User: The target is a helix-turn-helix transcriptional regulator from an Actinomycetes bacterium.

Target sequence: MVQYSTTVDRAFAALADPTRRAVLERLGSGSATISELAEPFGMSLTGMKKHIRLLEEARLVTTEKVGRVRRCMLAPYAFKGISTWLQRLDRFAHVVEQTKGDR

Starting nanobody, numbered sequentially: QVQLVESGGGLVQAGGSLRLSCAASGSNFRSSVLGWYRQAPGKQRELVAAIPPYGVANYADSVKGRFTISRDNAKNTVYLQMNSLKPGDTAVYYCNLVEFRGGRNYYYWGQGTQVTVSS

This is the structural model for those sequences.
């Protein structure tokens, strides 16, 4: 439970940045090198590497050496913890609907 | 299929303003990165600004604080508001759209619009 909660906290912290969300959306279409991520975003390689490191630390992204380059990709089961937590919001919405008419 | 049509270029006095527009069709605009590049005579094409579908716009140092990129996803249009124009901003400005498919970046370009800044 504690390790699961810590992993979810890191994932939410990483997702709080709009640039990192855009990177994850791009990786949803397939793997990419740091250059392929940085170039269309108008970002330096150093800036993109920093974002990728943060996403790796949050276990949302993995990297893999393919030949002479390192490719970034979505981690397996990257969003499982976040998805599980968000499913609880459906229960909160139900509670809100039940109290809507008490006023 | 993807078509990009720039407009809004022209001749303007130094210190003036222009707003460039680029209408896109045939693309998944909402999921694309939009950008503006420019090319002055005898120089290489350079990035001016880029705006991803989510996230923060990025600008070349030479235009920060003077230019603003924005997008209207309902109209499939990207804009470049250019304020405090200088003679050094004279160039052909190109709209750029990047689609992401199958792990690849697909780059599309408009035909360009001339911006001329006179002193």
């Amino acid at each position: 439970m504690v390790q699961y909660s810590t992993t979810v906290d890191r994932a939410f912290a990483a997702l709080a940045d709009p640039t990192r969300r855009a990177v994850l959306e791009r990786l949803g279409s397939g793997s990419a090198t740091i250059s392929e991520l940085a170039e269309p975003f108008g970002m330096s390689l150093t800036g993109m590497k920093k974002h990728i490191r943060l996403l790796e630390e949050a276990r949302l992204v993995t990297t893999e050496k393919v030949g002479r380059v390192r490719r970034c990709m979505l981690a397996p089961y990257a969003f499982k913890g976040i998805s599980t937590w968000l499913q609880r919001l459906d229960r909160f919405a139900h509670v809100v609907e039940q109290t809507k008419g008490d006023r | 299929q993807v078509q990009l049509v720039e407009s809004g270029g022209g001749l303007v006095q130094a210190g003036g303003s222009l707003r460039l527009s680029c209408a896109a069709s045939g693309s998944n605009f909402r999921s694309s990165v939009l950008g503006w590049y420019r090319q002055a005579p005898g120089k290489q094409r350079e990035l001016v600004a880029a705006i991803p579908p989510y996230g923060v716009a990025n600008y070349a140092d030479s235009v920060k604080g003077r230019f603003t990129i924005s997008r209207d996803n309902a109209k499939n249009t990207v804009y470049l508001q250019m304020n405090s124009l200088k003679p050094g901003d004279t160039a052909v400005y190109y709209c750029n759209l990047v689609e992401f498919r199958g792990g690849r970046n697909y780059y599309y370009w408009g035909q360009g619009t001339q911006v001329t800044v006179s002193s």

Advisor: All structures and binding effects here are computed, not measured.

User: In the nanobody's CDR3, Gly102 and Gly103 form backbone hydrogen bonds with target Ser29, and Gly103 also bonds to target Arg26. What's the binding outcome of Gly102→Tyr + Gly103→Phe?

Advisor: A large predicted reduction, with no reliable docking. Two aromatic rings may crowd a loop that approaches the target through its backbone. The starting design remains the template, the best so far, on which each candidate is built.

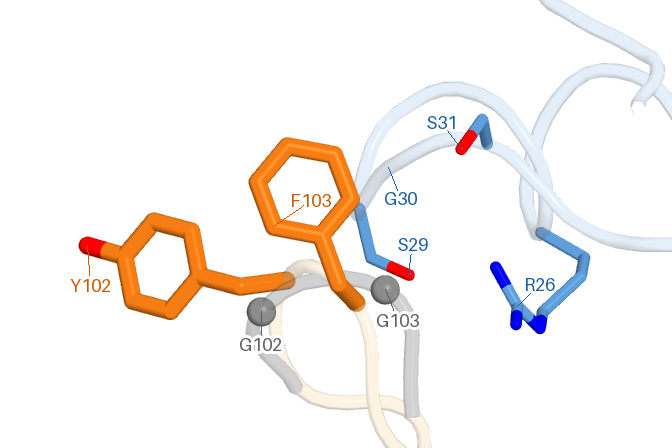
Gly102→Tyr + Gly103→Phe overlaid on the earlier pose near target Arg26 and Ser29, with old side chains gray, new ones orange and target residues blue. Throughout, dashed lines are the polar contacts of just the one model drawn; the description keeps to bonds found in a majority of the models.

User: CDR2's Asn58 bonds to the target's Phe41 backbone and touches its Gly42, while CDR3's Tyr107 bonds to its Glu39. Would Asn58→Arg + Tyr107→Gly be preferred over the template?

Advisor: No, the template is predicted to bind far better, and the candidate's placement is uncertain. Glycine cannot supply tyrosine's hydroxyl, and arginine may be too long for asparagine's place, but their effects can't be separated.

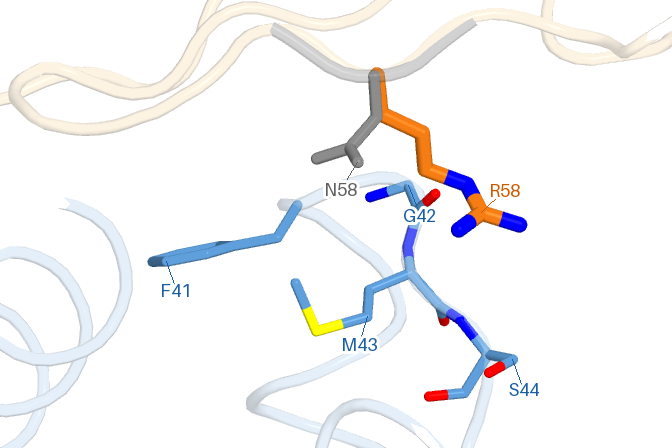
Asn58→Arg overlaid on the earlier pose beside target Phe41 and Gly42.

User: CDR3's Arg104 only grazes target Arg26. Is Arg104→Gly deleterious to binding?

Advisor: No, it is predicted to be neutral, and the template stays. Glycine makes similarly faint contact, so this side chain probably contributes little.

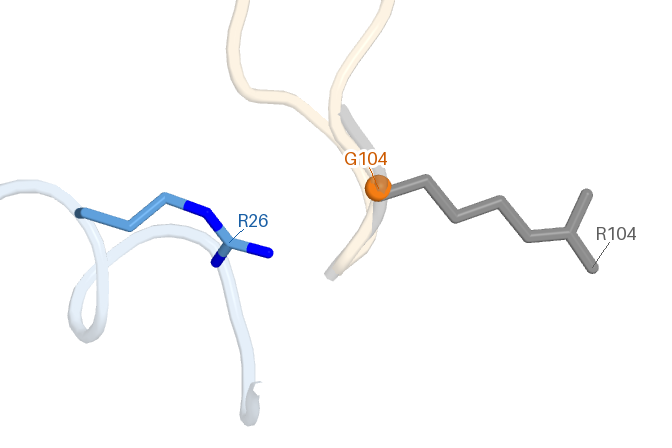
Arg104→Gly near target Arg26.

User: CDR2's Val56 brushes target Thr19, and CDR3's Phe100 rests against target Arg26, Pro40 and Phe41. Predict the direction in which Val56→Glu + Phe100→Gly shifts affinity.

Advisor: Downward; predicted affinity drops sharply, and no dependable complex emerges. Removing a ring that bridges three target residues is the likelier cause, though the added charge may contribute.

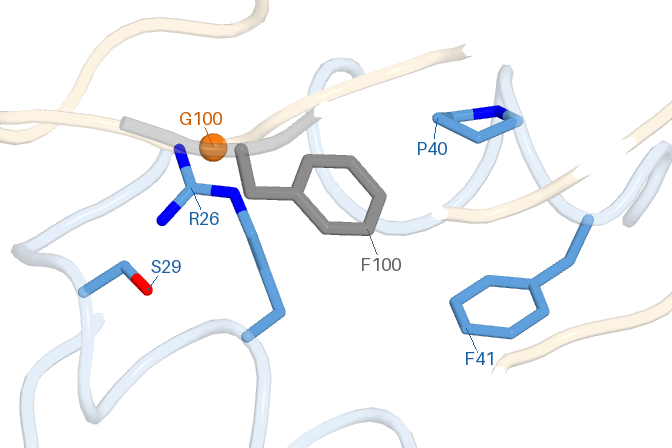
Phe100→Gly beside target Arg26, Pro40 and Phe41.

User: The binder's Gly103 bonds through its backbone to target Arg26 and Ser29, and Arg104 is peripheral. What's the outcome of Gly103→Ser + Arg104→Val?

Advisor: A predicted improvement, making this the new template. Ser103 hydrogen-bonds to both the backbone and side chain of target Ser31, while Val104 hardly meets Arg26. The binder's Val56 gains contact with target Pro18, and Gly102 gains a bond to Ser29. Serine's small hydroxyl-bearing side chain plausibly suits this polar spot, although it isn't tested alone.

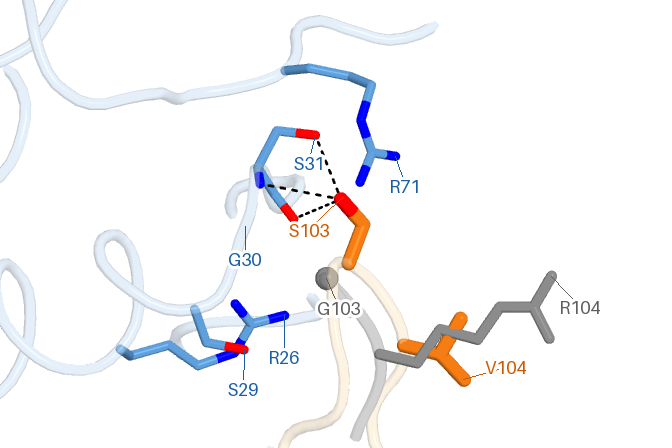
Gly103→Ser + Arg104→Val near target Arg26, Ser29 and Ser31.

User: CDR2's Gly55 lies just within reach of target Pro18 and Ala22. Would Gly55→Thr be preferred over the template?

Advisor: Yes, it is predicted to bind better and becomes the template. Thr55 nestles against target Pro18, Thr19 and Ala22, bonding to Thr19's backbone and side chain. The binder's Gly102 adds a backbone bond to target Gly30, while Tyr54 leaves target Glu25 and Val56 leaves Pro18. Threonine probably fills a gap beside this helix, offering a methyl for packing and a hydroxyl for bonding.

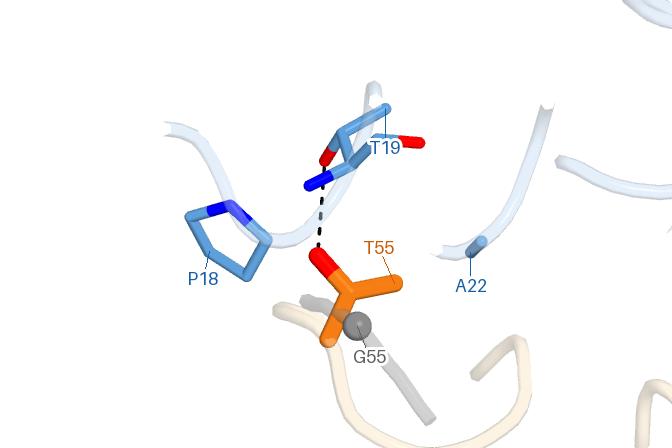
Gly55→Thr beside target Pro18, Thr19 and Ala22.

User: The binder's Phe100 now leans on target Arg26 and Pro40. Is Phe100→Trp deleterious?

Advisor: No, it is neutral in the predictions, so it isn't adopted. Tryptophan keeps Arg26 and exchanges Pro40 for target Ser29. Either flat ring can apparently lie along the arginine.

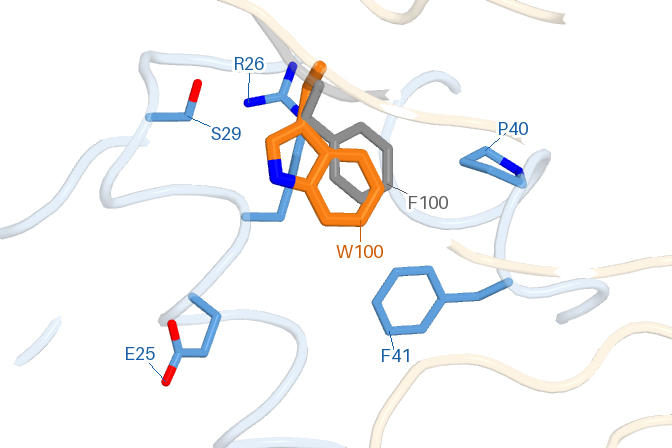
Phe100→Trp among target Arg26, Ser29 and Pro40.

User: The binder's Ser103 bonds to target Arg26 and Ser31, and CDR3's Asn105 bonds to Arg26 and the target's Glu36 backbone. Which way does Ser103→Gly + Asn105→Thr shift affinity?

Advisor: Steeply downward, by prediction. Gly103 makes only a backbone bond to target Ser29, and Thr105 scarcely reaches Arg26. The binder's Gly102 and Tyr107 also lose their hydrogen bonds, though Phe100 regains target Phe41. The pair seems to unravel CDR3's polar network.

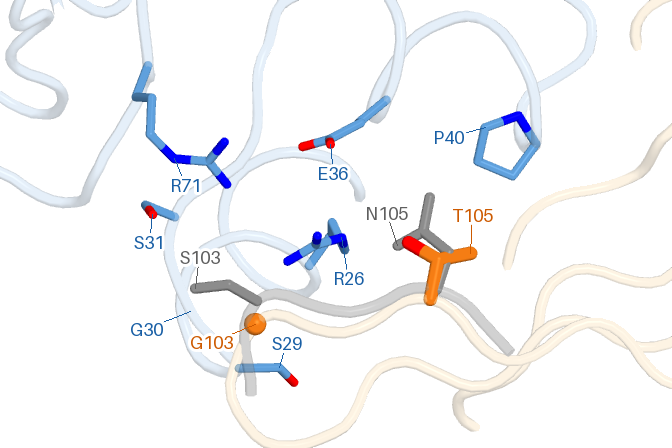
Ser103→Gly + Asn105→Thr near target Arg26, Ser31 and Glu36.

User: CDR2's Pro52 touches target Phe41, Asn58 bonds to that residue's backbone, and Asn105 links target Arg26 and Glu36. What's the outcome of Pro52→Phe + Asn58→Val + Asn105→Gln?

Advisor: A large predicted reduction, without a trustworthy binding mode. Phenylalanine adds bulk, valine has no side-chain hydrogen bonding, and glutamine pushes the amide farther out. Any of these could be responsible.

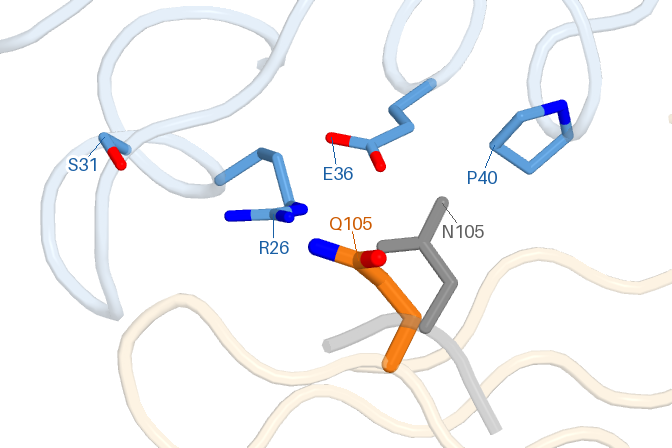
Asn105→Gln overlaid on the earlier pose near target Arg26 and Glu36.

User: CDR2's Ala50 skims target Pro40, Phe41 and Gly42. Asn58 contacts the latter two, and Gly102 bonds to target Ser29 and Gly30. Would Ala50→Pro + Asn58→Tyr + Gly102→Tyr be preferred?

Advisor: No, the template is predicted to bind much better, and the candidate finds no convincing position. Proline may disturb the nanobody's strand, and either tyrosine may crowd a close approach to the target's backbone.

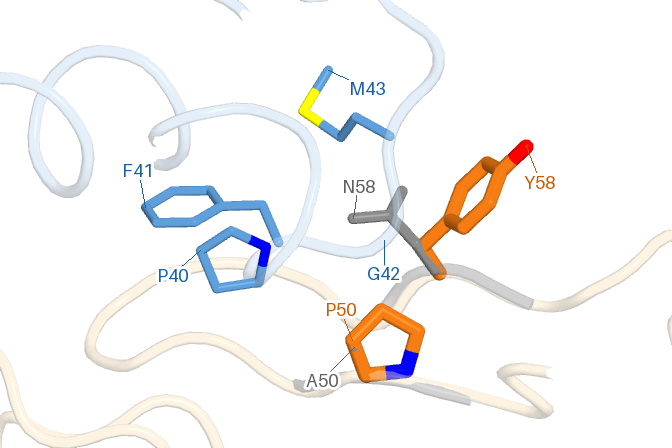
Ala50→Pro + Asn58→Tyr overlaid on the earlier pose near target Pro40, Phe41 and Gly42.

User: CDR2's Tyr54 now makes only glancing contact with target Pro18. Is Tyr54→Trp deleterious?

Advisor: Yes, it is predicted to weaken binding. Trp54 reaches target Glu25, and Phe100 regains target Phe41. However, neighbouring Thr55 loses its packing and side-chain bond with target Thr19, gaining a bond to Pro18's backbone. The larger ring may nudge threonine from a better position.

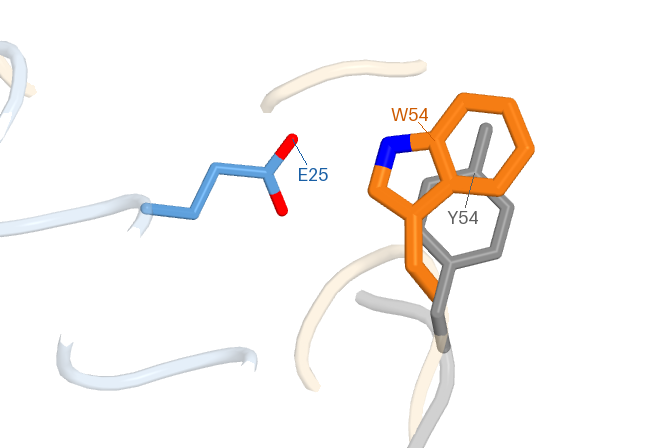
Tyr54→Trp beside target Glu25.

User: The binder's Thr55 sits against target Pro18, Thr19 and Ala22, with hydrogen bonds to Thr19. Predict the direction for Thr55→Arg.

Advisor: Downward; expected affinity falls greatly. Arg55 holds no lasting contact, although the binder's Tyr54 settles against target Arg21, Ala22 and Glu25. A long, charged side chain probably cannot use the small space that threonine fills.

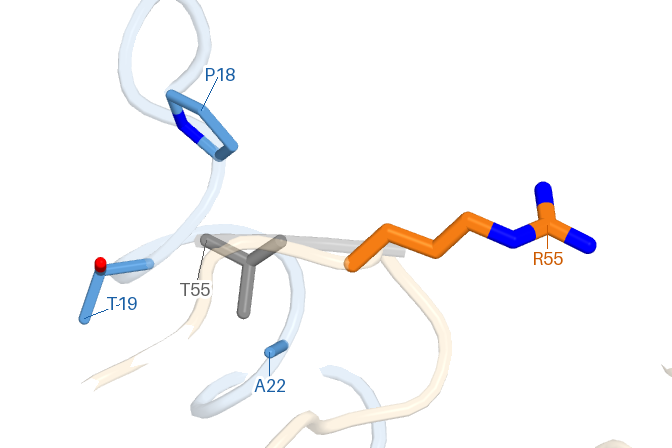
Thr55→Arg near target Pro18, Thr19 and Ala22.

User: The binder's Tyr54 grazes target Pro18, Ser103 bonds to target Arg26 and Ser31, and Val104 brushes Arg26. What's the outcome of Tyr54→Phe + Ser103→Leu + Val104→Pro?

Advisor: A large predicted reduction, with the docking unresolved. Leucine lacks serine's hydroxyl and proline restricts the backbone, so CDR3 may lose its fit. An effect from position 54 can't be excluded.

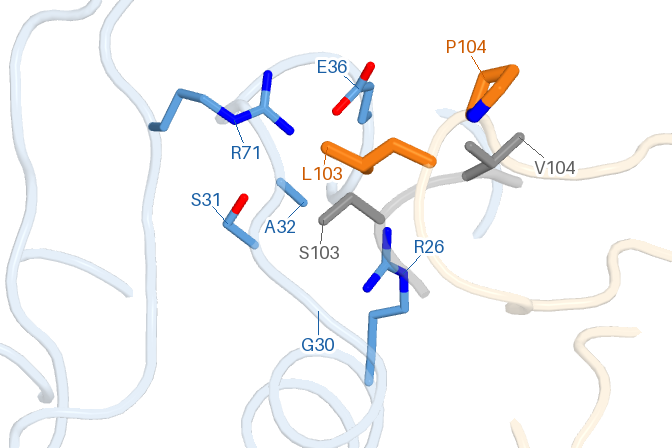
Ser103→Leu + Val104→Pro near target Arg26 and Ser31.

User: The binder's Thr55 and Ser103 bond to target Thr19 and Ser31 respectively, while CDR2's Ala57 has no stable contact. Would Thr55→Gly + Ala57→Thr + Ser103→Gly be preferred?

Advisor: No, the template is far ahead in predicted binding. Gly55 merely grazes target Pro18, and Thr57 stays out of contact. Gly103 bonds to target Arg26 and Ser29 but not Ser31. Gly102 loses both its bonds, while Tyr54 regains target Glu25. Undoing two mutations from earlier improvements probably explains the drop.

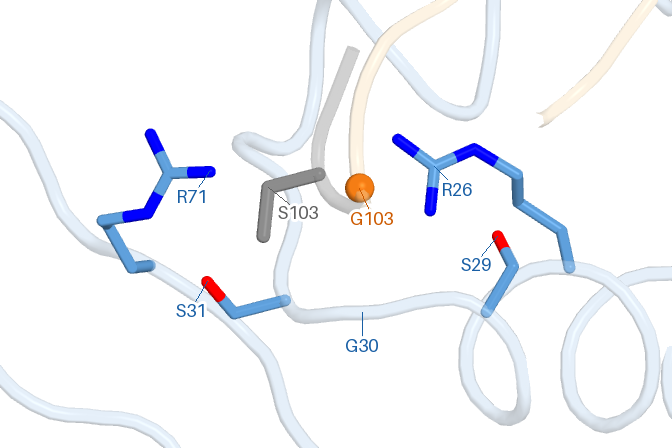
Ser103→Gly near target Arg26, Ser29 and Ser31.

User: The binder's Phe100 covers target Arg26 and Pro40, and Ser103 bonds to Arg26 and target Ser31. Is Phe100→Asp + Ser103→Gln deleterious?

Advisor: Yes, severely so in the predictions, which yield no reliable arrangement. Aspartate might seem a match for arginine, but it gives up the broad ring surface, as glycine does. Glutamine's share is unclear from this pair.

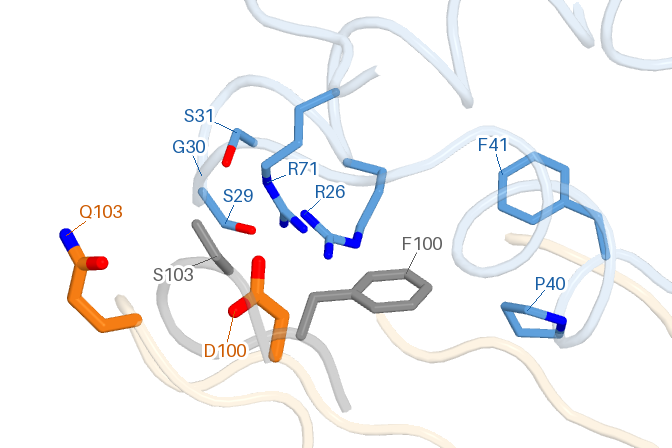
Phe100→Asp + Ser103→Gln overlaid on the earlier pose near target Arg26, Ser31 and Pro40.

User: The binder's Asn105 hydrogen-bonds to target Arg26 and the Glu36 backbone. Which way does Asn105→Leu shift affinity?

Advisor: Sharply downward in the prediction, with no settled placement. Leucine is similar in size but has no polar side-chain atoms, so this single mutation suggests that the amide's bonds matter. The threonine and glutamine candidates hint that its exact reach matters too.

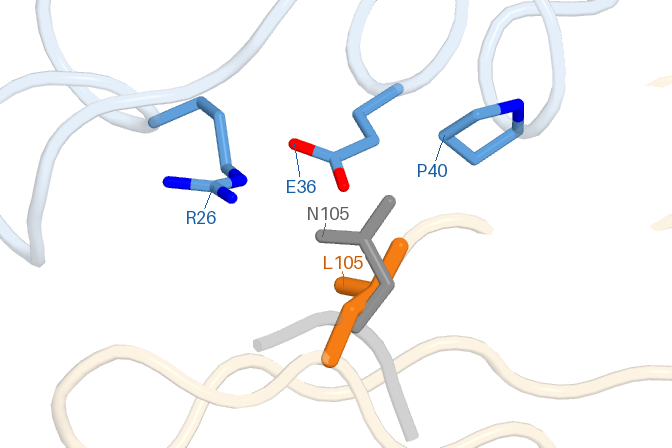
Asn105→Leu overlaid on the earlier pose near target Arg26 and Glu36.

User: CDR1's Val33 touches target Phe41, Ser103 bonds to target Arg26 and Ser31, and Val104 skims Arg26. What's the outcome of Val33→Ile + Ser103→Gln + Val104→Tyr?

Advisor: No meaningful predicted shift, so the template stays. Ile33 contacts both target Pro40 and Phe41, while Phe100 loses Pro40. Gln103 keeps only the backbone bond to Arg26, and Tyr104 remains peripheral. The Ser31 bonds are thus dispensable here, perhaps offset by isoleucine's packing. Tolerance of Gln103 also points toward Asp100 as the trouble in their earlier pairing.

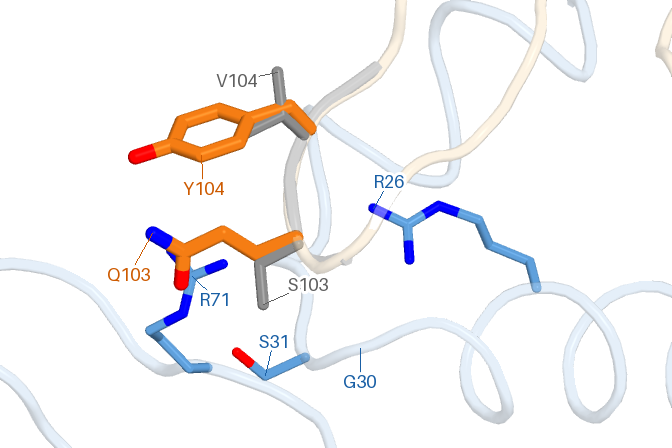
Ser103→Gln + Val104→Tyr near target Arg26 and Ser31.

User: The binder's Val33 meets target Phe41, Val56 brushes target Thr19, and Phe100 lies against target Arg26 and Pro40. Would Val33→Ala + Val56→Tyr + Phe100→Trp be preferred?

Advisor: Yes, it is predicted to bind better and becomes the template. Ala33 contacts target Pro40, Tyr56 rests on Pro18, and Trp100 lies against Arg26. The binder's Tyr54 and Tyr107 gain packing with target Glu25 and Glu39 respectively. Trp100 alone is neutral, so the gain probably involves the other mutations: tyrosine's ring suits a proline surface, and alanine may make room for tryptophan.

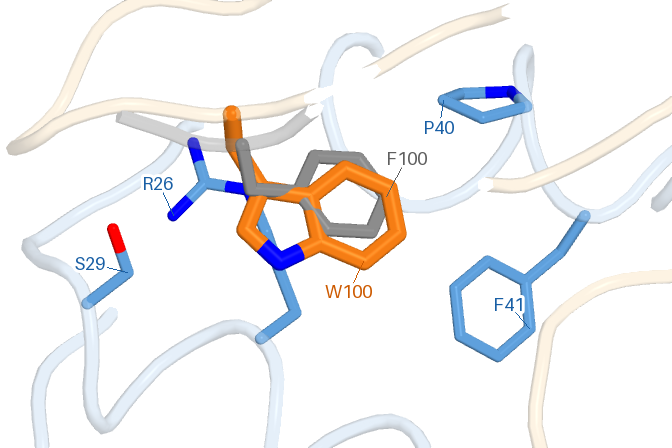
Phe100→Trp near target Arg26, Pro40 and Phe41.

User: Which design is best overall?

Advisor: That last candidate, predicted to bind far better than the start, with a confidently modelled interface. It carries Val33→Ala + Gly55→Thr + Val56→Tyr + Phe100→Trp + Gly103→Ser + Arg104→Val.

Final sequence: QVQLVESGGGLVQAGGSLRLSCAASGSNFRSSALGWYRQAPGKQRELVAAIPPYTYANYADSVKGRFTISRDNAKNTVYLQMNSLKPGDTAVYYCNLVEWRGSVNYYYWGQGTQVTVSS

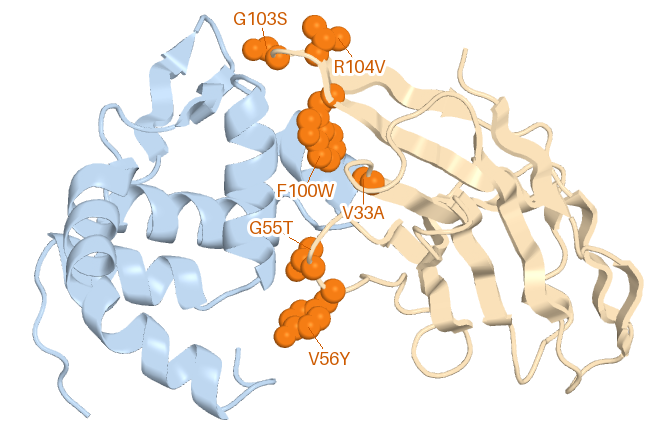
The final complex, with the target pale blue, the binder pale orange and side chains that differ from the start as orange spheres.

User: What does this target want from a binder?

Advisor: Around target Arg26, the predictions favor an aromatic ring at binder position 100 and asparagine at 105, which also bonds to the Glu36 backbone. They favor glycine at 102 and serine at 103 along target Ser29 to Ser31, although Gln103 is tolerated in one combination. Position 104 accepts varied side chains.

At target Pro18, Thr19 and Ala22, they favor a compact threonine at binder position 55, flanked by Tyr54 and possibly Tyr56. Across target Glu39 to Gly42, the best model uses the binder's Ala33, framework Leu47, Pro52 and Val98 for packing, with Asn58 and Tyr107 supplying hydrogen bonds. None of those six is tested alone.

Single mutations argue against Trp54, Arg55 and Leu105. Combined mutations suggest, less firmly, avoiding loss of the ring at 100, bulk at 102, a return to glycine at 103, and replacement of Asn58.